Side-chain replacements in a nanobody against a SocA-like Panacea domain protein

The target is an antitoxin SocA-like Panacea domain-containing protein from the TACK group of archaea, possibly a single domain of it: MKNVMVRRIFKVFIRRRETVEASDRLRVLASFIRFLEESLNYKFNVNREFEKRFLLQKYVFLARLFGLDMGYRFSLYLYGPYSSELADDYYEVAKKRGLALTPLPNTFEREGFINLVKDKDSTWLEIASSIILVKERYPNLSGEEAYNVLRFSKPWLSKELFDEVYYVLEGKRVIG

The starting binder is a nanobody (VHH) of 112 residues: EVQLVESGGGLVQAGGSLRLSCVASGITLSGFQEAWYRQPPGNERDWVATIRFSSTYYADSVKGRFTVSRDNAKNTLYLQMNSLEPEDTATYYCWDGLRKIWGQGTLVTVSS

Predicted complex (target, then binder):
């Protein structure tokens, strides 16, 4: 009886460690934002600059590929992957001065993430994250089929620009 | 009330130039994504140009002749149209991607 209860509590406790709780998620998000500021030319300012909110959505989405998954659900929106849960959380981070930072998980492959996103503009990151989300949902799509899916909502997306991004993602083995 | 109002259309001879303006009121143009579209008589609305943050994109048919730009101080989107051709005849619309709203359009007629 006592061992079964301990094992049930331990099993629940282990499951909680695999699933970031809301309060823990805010601290992890705050720590990730600091990592972005220290490692990239990123300034956290979600209240006054739309581009900063846009970039954070893409960075959090892409970090999943490198072992940092905070559990946000993303949908393919007109402007690439978007999570309203993340939006709620980054406004909370902006409000809460002095959140206790926590080390990012050892599973987070920091150098791989930086290598992918460094020196990439907002448009590149939208295209890349959109390709990744489409390929996650439809793993057997060819590059040409993925392009046709994306161009439907993105008339400005040329084949040349798409292929440039797609080639980089293949070379870094984040798709395919 | 949130509005986009285009102006600057008119009649121009082939080879001429026009500058279209789109003034936003009730919103501030975000710099995220704004665009120009055009609807030739009897046809569907076609994409012309997009400005996204600091980058611009053009349909092949206008590349090199048209320039999209934004003036944040005036809350205004522009389309500079040079070397106009009769095939450029259309009603031109501006579009704000963040709010997903359209202007009412301004007619451009290019005569030969």
């Amino acid at each position: 009886m006592k061992n079964v209860m301990v094992r049930r509590i331990f099993k629940v406790f282990i499951r909680r460690r695999e699933t970031v709780e809301a309060s823990d998620r805010l601290r992890v998000l705050a720590s990730f934002i600091r990592f972005l500021e220290e490692s990239l030319n990123y300034k956290f300012n979600v209240n006054r600059e739309f581009e900063k909110r846009f970039l954070l959505q893409k960075y959090v989405f892409l970090a999943r590929l490198f072992g940092l998954d905070m559990g946000y659900r993303f949908s393919l929106y007109l402007y690439g992957p978007y999570s309203s849960e993340l939006a709620d959380d980054y406004y909370e981070v902006a409000k809460k001065r002095g959140l206790a930072l926590t080390p990012l998980p050892n599973t987070f492959e920091r150098e791989g993430f930086i290598n992918l996103v460094k020196d990439k503009d907002s448009t590149w990151l939208e295209i890349a994250s959109s390709i990744i989300l489409v390929k996650e949902r439809y793993p057997n799509l060819s590059g040409e089929e993925a392009y046709n899916v994306l161009r439907f909502s993105k008339p400005w997306l040329s084949k040349e620009l798409f292929d440039e991004v797609y080639y980089v993602l293949e070379g870094k083995r984040v798709i395919g | 009330e949130v509005q986009l109002v285009e102006s600057g259309g008119g009649l121009v001879q082939a080879g001429g130039s026009l500058r279209l303006s789109c003034v936003a009121s009730g919103i501030t143009l975000s710099g995220f994504q704004e665009a120009w579209y055009r609807q030739p008589p009897g046809n569907e609305r076609d994409w012309v140009a997009t400005i996204r943050f600091s980058s611009t994109y053009y349909a092949d048919s206008v590349k090199g002749r048209f320039t999209v730009s934004r003036d944040n101080a005036k809350n205004t989107l522009y389309l500079q149209m040079n070397s106009l051709e009769p095939e450029d005849t259309a009603t031109y619309y501006c579009w704000d991607g963040l709010r997903k709203i359209w202007g009412q359009g301004t007619l451009v007629t290019v005569s030969s």

The site combines helical target residues, including F50, E51, F54, S122, T123 and E126, with loop residues, including L78, Y79, P155 and W156. Numbering is sequential along each chain and follows no antibody scheme.

In the starting complex, binder F32 in CDR1 lies against target F50, F54 and Y79, and binder F53 in CDR2 against target F50, E51, F54 and S122. Target W156 is surrounded by the binder's framework W47 and its CDR2 residues T50, R52 and Y57. Binder R52 also forms a hydrogen bond with target T123 and a salt bridge with target E126. In CDR3, binder W95 meets target L78, the backbone of binder G97 hydrogen-bonds to target Y79, and binder L98 touches target F50.

All structures and outcomes are computed rather than measured, with binding changes reflecting how a model rates each predicted interface. Every replacement is made in the binder, on the best design so far. That design is called the reference, and each variant is compared with it.

1. T50Y leaves predicted binding essentially unchanged. The threonine, in CDR2, rests against target W156, and tyrosine keeps that contact while extending to target P155. The position can evidently accommodate an aromatic ring, but the wider contact brings no clear benefit. The starting design remains the reference.

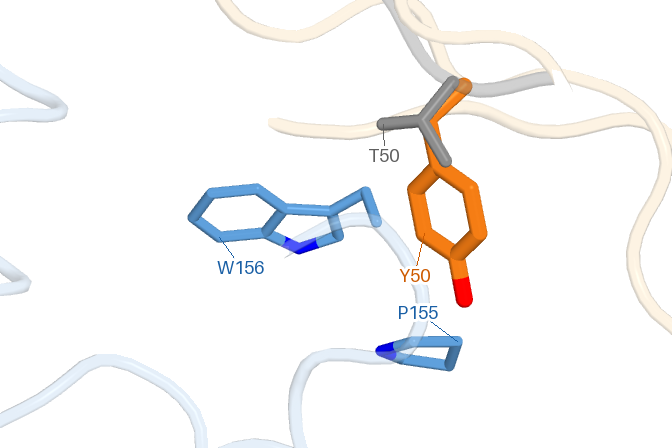
T50Y beside target P155 and W156, with the old side chain gray, the new one orange and target residues blue, as in all the close-ups. Dashes in these pictures mark polar contacts in a single prediction; the discussion ignores those that don't recur across predictions.

2. F32Y+F53Y+Y57R+K100S is strongly disfavored by the calculation. No reliable complex is predicted, so the new contacts are unknown. The replacements add hydroxyls to both binder rings that face target F50 and F54, put a charge in place of a ring beside target W156, and remove a CDR3 lysine that grazes target Y77 and L78. Their separate effects cannot be distinguished.

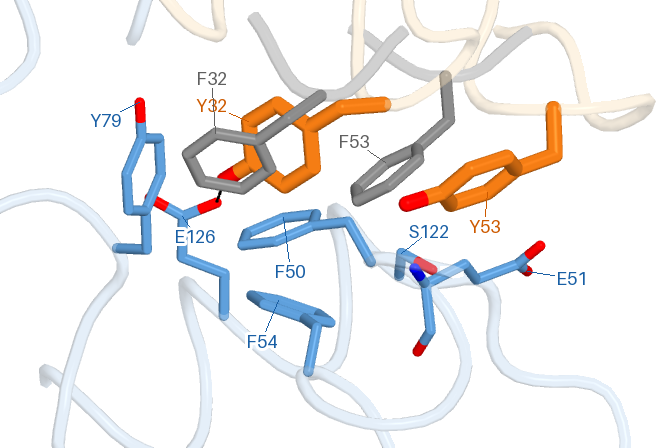
F32Y and F53Y with target F50, E51, F54, Y79, S122 and E126.

3. With T50R, predicted affinity is much lower. The threonine's contact with target W156 is lost to view, since the variant finds no dependable binding geometry. Size alone is an unlikely cause, because tyrosine is tolerated here. A flexible, charged side chain may be hard to fit among the residues surrounding the target's tryptophan.

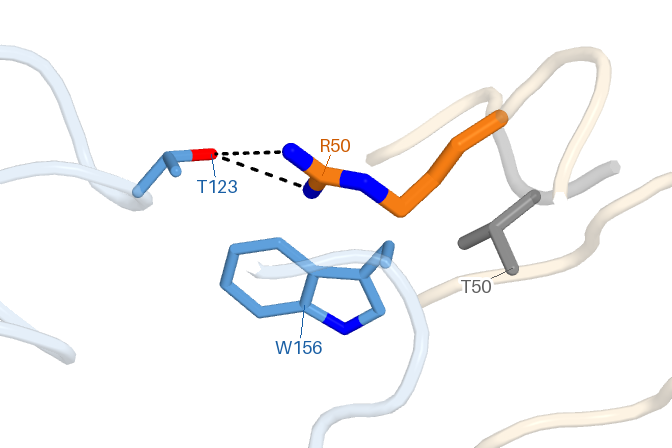
T50R near target T123 and W156.

4. F53D is expected to be a much weaker binder. The CDR2 phenylalanine spans target F50, E51, F54 and S122, whereas aspartate only brushes S122. Binder F32 gains contact with target S122, and the backbone of binder L98 a hydrogen bond to target Y79, without making up the loss. The likely costs are the missing ring and a negative charge placed near target E51.

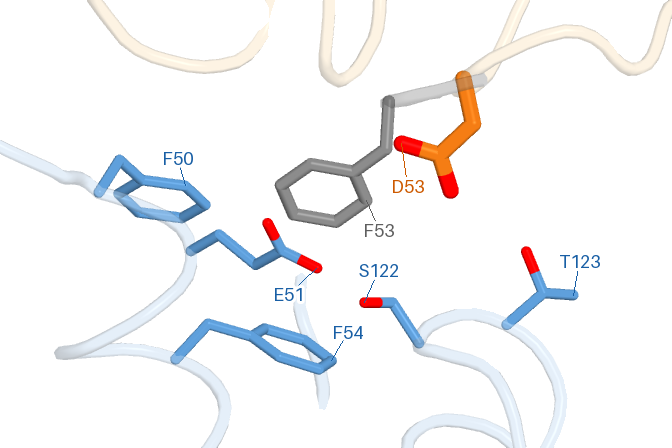
F53D with target F50, E51, F54, S122 and T123.

5. Y57F improves predicted binding and becomes the reference. Either ring lies against target W156, and elsewhere binder W95 loses its contact with target L78, so the contacts offer no direct explanation. One possibility is that this nonpolar surface suits a plain ring, since a hydroxyl is costly to take out of water unless it finds a partner.

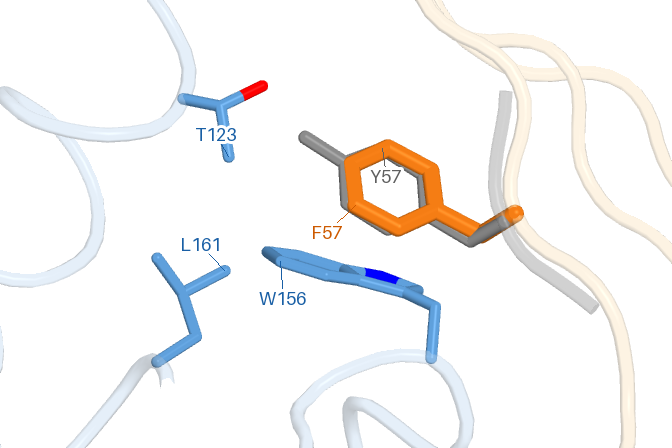
Y57F among target T123, W156 and L161.

6. T50R+F53Y+S55D+G97N is computed to be highly unfavorable, and the nanobody docks differently. Binder R50 leaves target W156 for a salt bridge with target D121 and contact with target T123. Binder Y53 hydrogen-bonds to target E51 but leaves the target's phenylalanines. Binder D55 loses the serine's faint contact with target D121, and binder N97 only skims target Y79, E126 and W156, without the former backbone hydrogen bond. New polar bonds here accompany a poorer interface. T50R, already disfavored alone, is a plausible contributor.

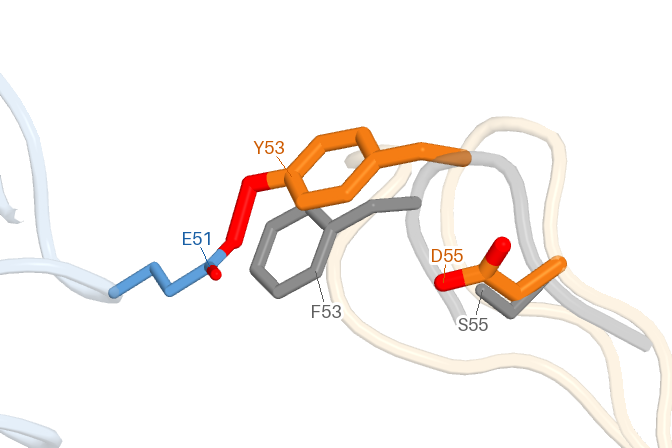
F53Y and S55D near target E51, with the old binder laid onto the new pose.

7. F57V sharply reduces predicted binding. The phenylalanine lies against target W156, but with valine no trustworthy complex emerges. Valine is nonpolar too, which suggests that the position needs the reach or flat face of a ring as well.

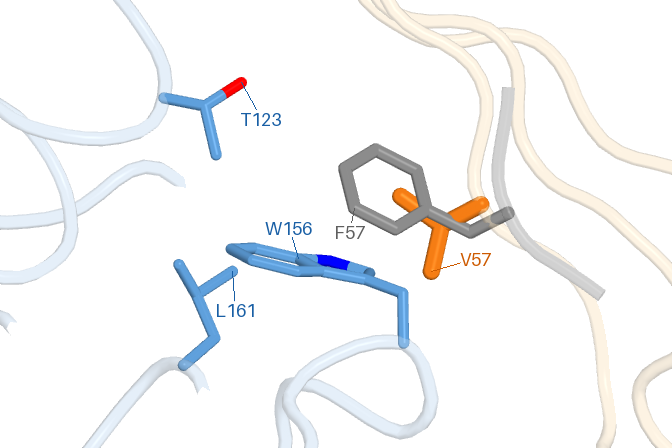
F57V with target T123, W156 and L161.

8. Q33Y is disfavored by the calculation. The CDR1 glutamine makes only glancing contact with target Y79 and W156, while tyrosine settles against Y79 and hydrogen-bonds to target E126. These apparent gains do not explain the decline. The ring may crowd the interface, or compete with binder R52 for the same glutamate.

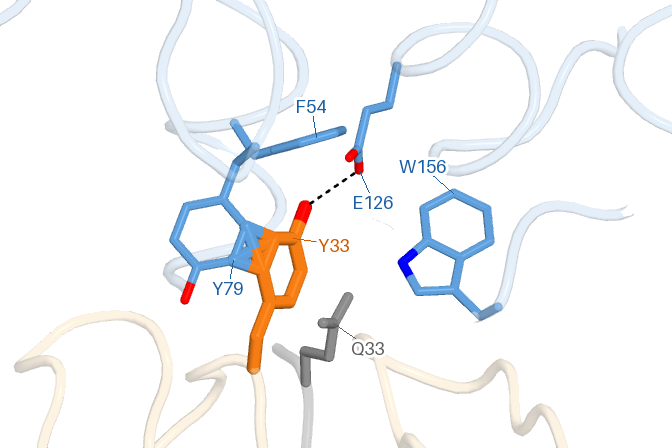
Q33Y amid target F54, Y79, E126 and W156.

9. For F57M, predicted affinity is far lower. Methionine still reaches target W156, so simply touching that residue is not enough. Together with the valine result, this points to a preference for a rigid aromatic face over an aliphatic chain. F57 stays.

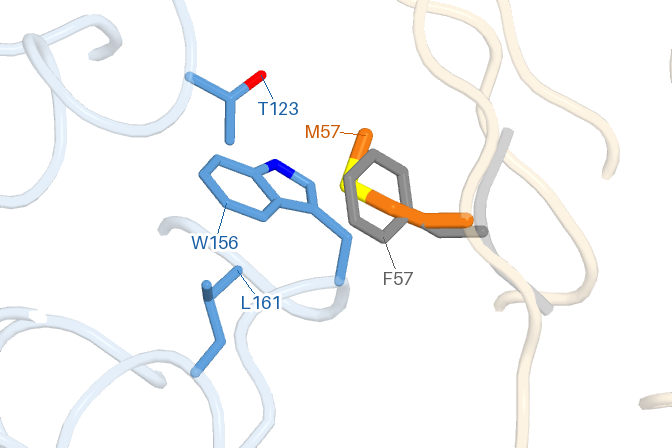
F57M beside target T123, W156 and L161.

10. L29F+G97P+L98P+K100E is computed to be unfavorable. Position 29 in CDR1 has no lasting contact with the target as either residue. In CDR3, P97 exchanges the backbone hydrogen bond for contact with target L78 and Y79, P98 moves from target F50 to Y79, and E100 loses the lysine's slight touch on target L78. Binder Q33 also gains contact with target Y79. Consecutive prolines may restrict the loop too much, though no replacement is isolated here.

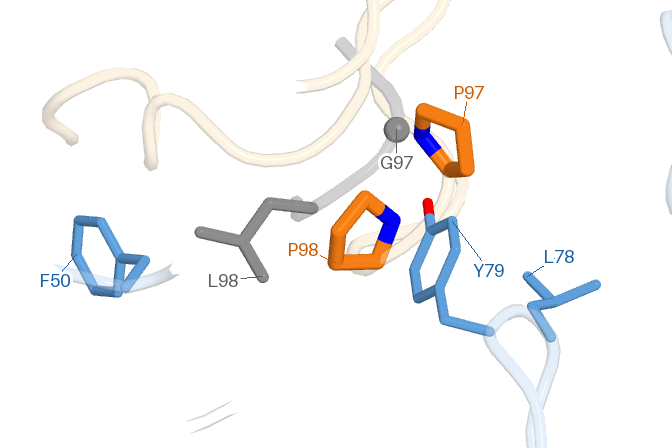
L98P and G97P with target F50, L78 and Y79.

11. F53Y makes no appreciable difference to predicted binding. Tyrosine keeps the contact with target E51 but gives up target F50, F54 and S122. Meanwhile binder Q33 closes on target Y79 and binder W95 on target L78, which may compensate. Unlike aspartate, another aromatic residue is tolerated, although the reference keeps F53.

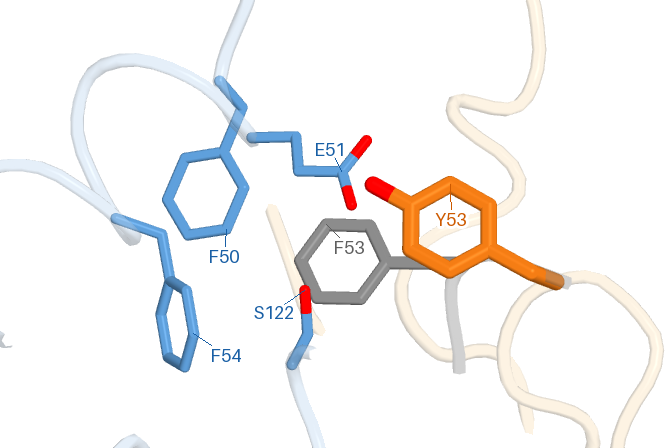
F53Y with target F50, E51, F54 and S122.

12. T50L is expected to bind much more weakly. Leucine touches target W156 just as threonine does, and binder Q33 gains contact with target Y79, so the contacts leave the drop unexplained. Since both threonine and tyrosine are accepted, side-chain shape or a hydroxyl may matter more here than added hydrophobicity.

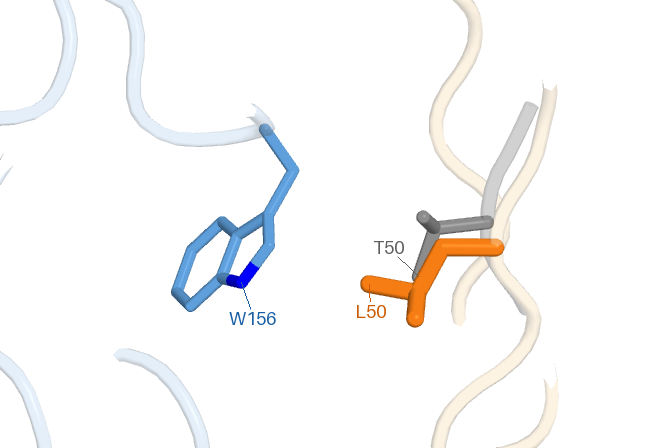
T50L next to target W156.

13. With G97P, predicted binding is about the same. Proline touches target L78 and loses the glycine's backbone hydrogen bond to target Y79. Neighboring binder L98 takes over that bond, leaving target F50 to lie against Y79, which binder Q33 now contacts as well. CDR3 thus appears to have more than one way to hold this tyrosine. The replacement is not kept at this step.

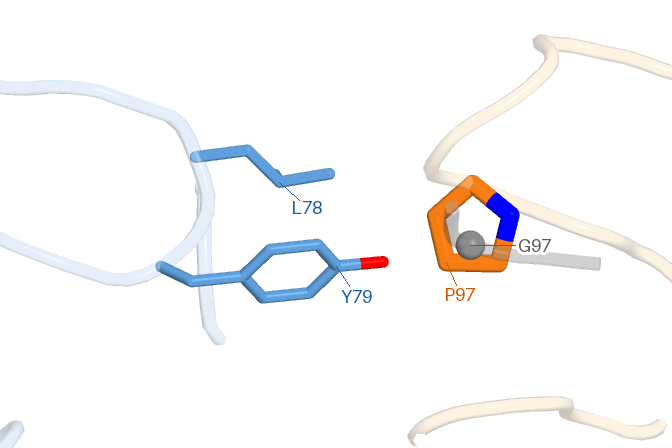
G97P beside target L78 and Y79.

14. S55R is favored by the calculation and becomes the reference, joining Y57F. The short CDR2 serine hardly reaches target D121, whereas arginine forms a salt bridge with it and lies along target T123. Binder F57 also gains contact with target L161. The benefit probably comes from a side chain long enough to pair with the acid while covering the surface beside it.

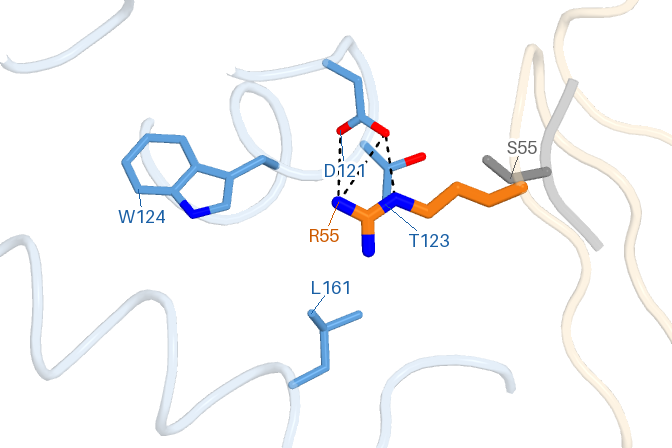
S55R with target D121, T123, W124 and L161.

15. R55K+G97N+R99N+K100R greatly reduces predicted binding. Binder K55 retains the salt bridge with target D121 but loses target T123, and binder F57 loses target L161. Binder N97 rests against target Y79 without the backbone hydrogen bond. Position 99 has no persistent target contact before or after, and position 100 remains marginal, near target Y77 and L78. Keeping the salt bridge does not protect this variant, but the loss cannot be assigned to lysine or to any one CDR3 replacement.

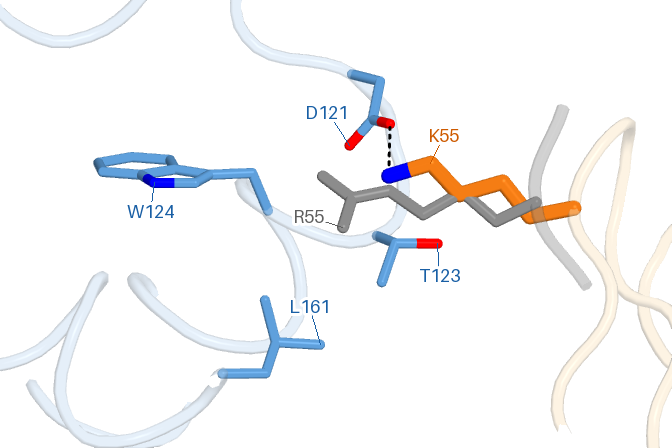
R55K with target D121, T123, W124 and L161.

16. F57V, now in the presence of R55, is strongly disfavored by the calculation. Phenylalanine spans target W156 and L161, while valine only grazes W156. Binder W47 also loses target P155, and binder G97 its hydrogen bond to target Y79. New contacts of binder S30 with target F50 and binder L98 with target Y79 do not compensate. The ring appears to help seat the whole nanobody, a role that R55 cannot take over.

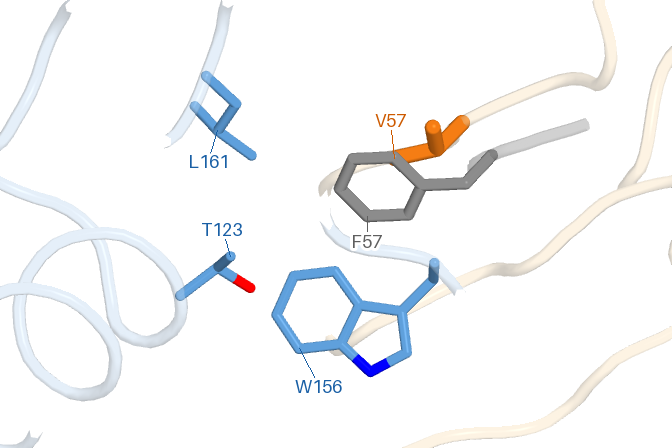
F57V near target T123, W156 and L161.

17. F32I+Q33E+G97P+K100G has higher predicted affinity and becomes the reference. Binder I32 keeps target F50 and Y79 but releases target F54, and binder E33 rests against Y79, which glutamine only skimmed. Binder P97 lightly touches target L78 and Y79 in place of the backbone hydrogen bond, and binder G100 loses the lysine's faint contact with target L78. Elsewhere, binder L98 gains target Y79 and binder F53 loses target F50. Closer packing around target Y79 may underlie the gain. G97P was neutral alone in an earlier reference and the other replacements are untested singly, so the credit belongs to the set.

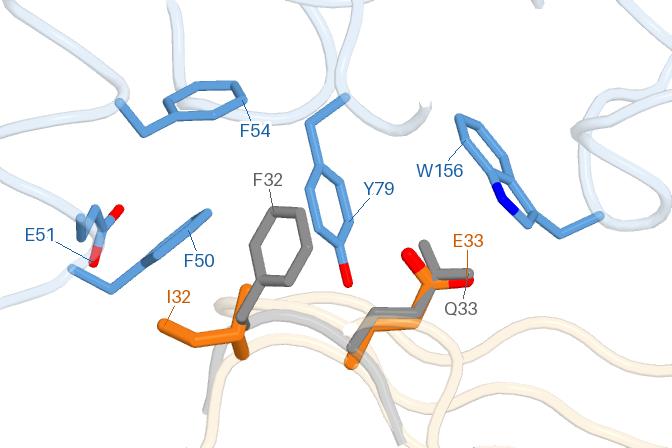
F32I and Q33E with target F50, E51, F54, Y79 and W156.

18. T50I is computed to be unfavorable, and threonine is retained. Both residues contact target W156, so the contacts do not account for the difference. Isoleucine shares threonine's branching next to the backbone but lacks its hydroxyl. The two accepted residues at this position both carry one, which hints at a role for that group, although no hydrogen bond from it to the target is seen.

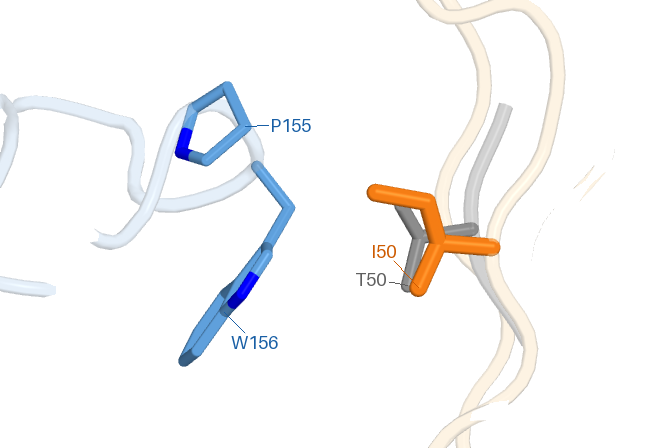
T50I beside target P155 and W156.

The best design is variant 17, which carries F32I+Q33E+S55R+Y57F+G97P+K100G. Its interface is predicted with confidence, and its computed binding is far better than that of the starting nanobody.

Its sequence is: EVQLVESGGGLVQAGGSLRLSCVASGITLSGIEEAWYRQPPGNERDWVATIRFSRTFYADSVKGRFTVSRDNAKNTLYLQMNSLEPEDTATYYCWDPLRGIWGQGTLVTVSS

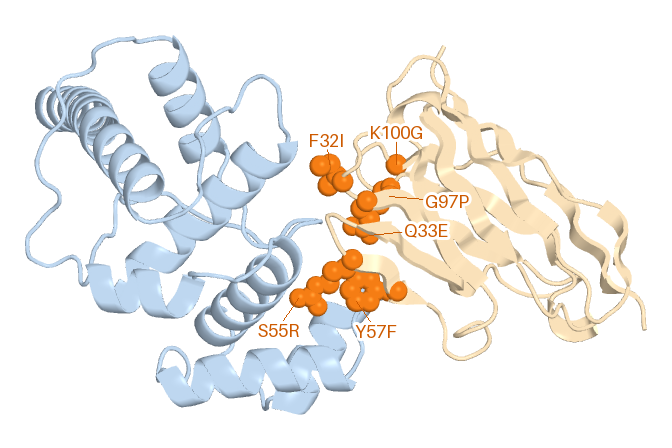
The whole final complex, with the target pale blue, the binder pale orange and the side chains that differ from the start as orange spheres.

Against this target, the predictions favor a close-fitting surround for target W156, supplied by binder W47, T50, R52 and F57. Position 57 does best with phenylalanine, which also reaches target L161. Tyrosine is less good there, and valine and methionine are to be avoided. Position 50 accepts threonine or tyrosine, whereas leucine, isoleucine and arginine are disfavored even though the first two keep the tryptophan contact.

The target's acidic residues are met by arginines. Binder R55 pairs with target D121 and lies along target T123, a computed gain over serine. Binder R52 pairs with target E126 and hydrogen-bonds to target T123, but like W47 it is never replaced, so its importance is inferred from contacts alone.

At binder position 53, facing target E51, F54 and S122, the predictions favor an aromatic ring and strongly disfavor aspartate. Target F50 and Y79 are covered by nonpolar binder I32 and L98, with binder E33 also against Y79. I32 and E33 are supported only in combination with P97 and G100, and tyrosine at position 33 is best avoided. Throughout, an added hydrogen bond or salt bridge does not guarantee better predicted binding, and the favored designs are those that keep the packing around the target's aromatic residues.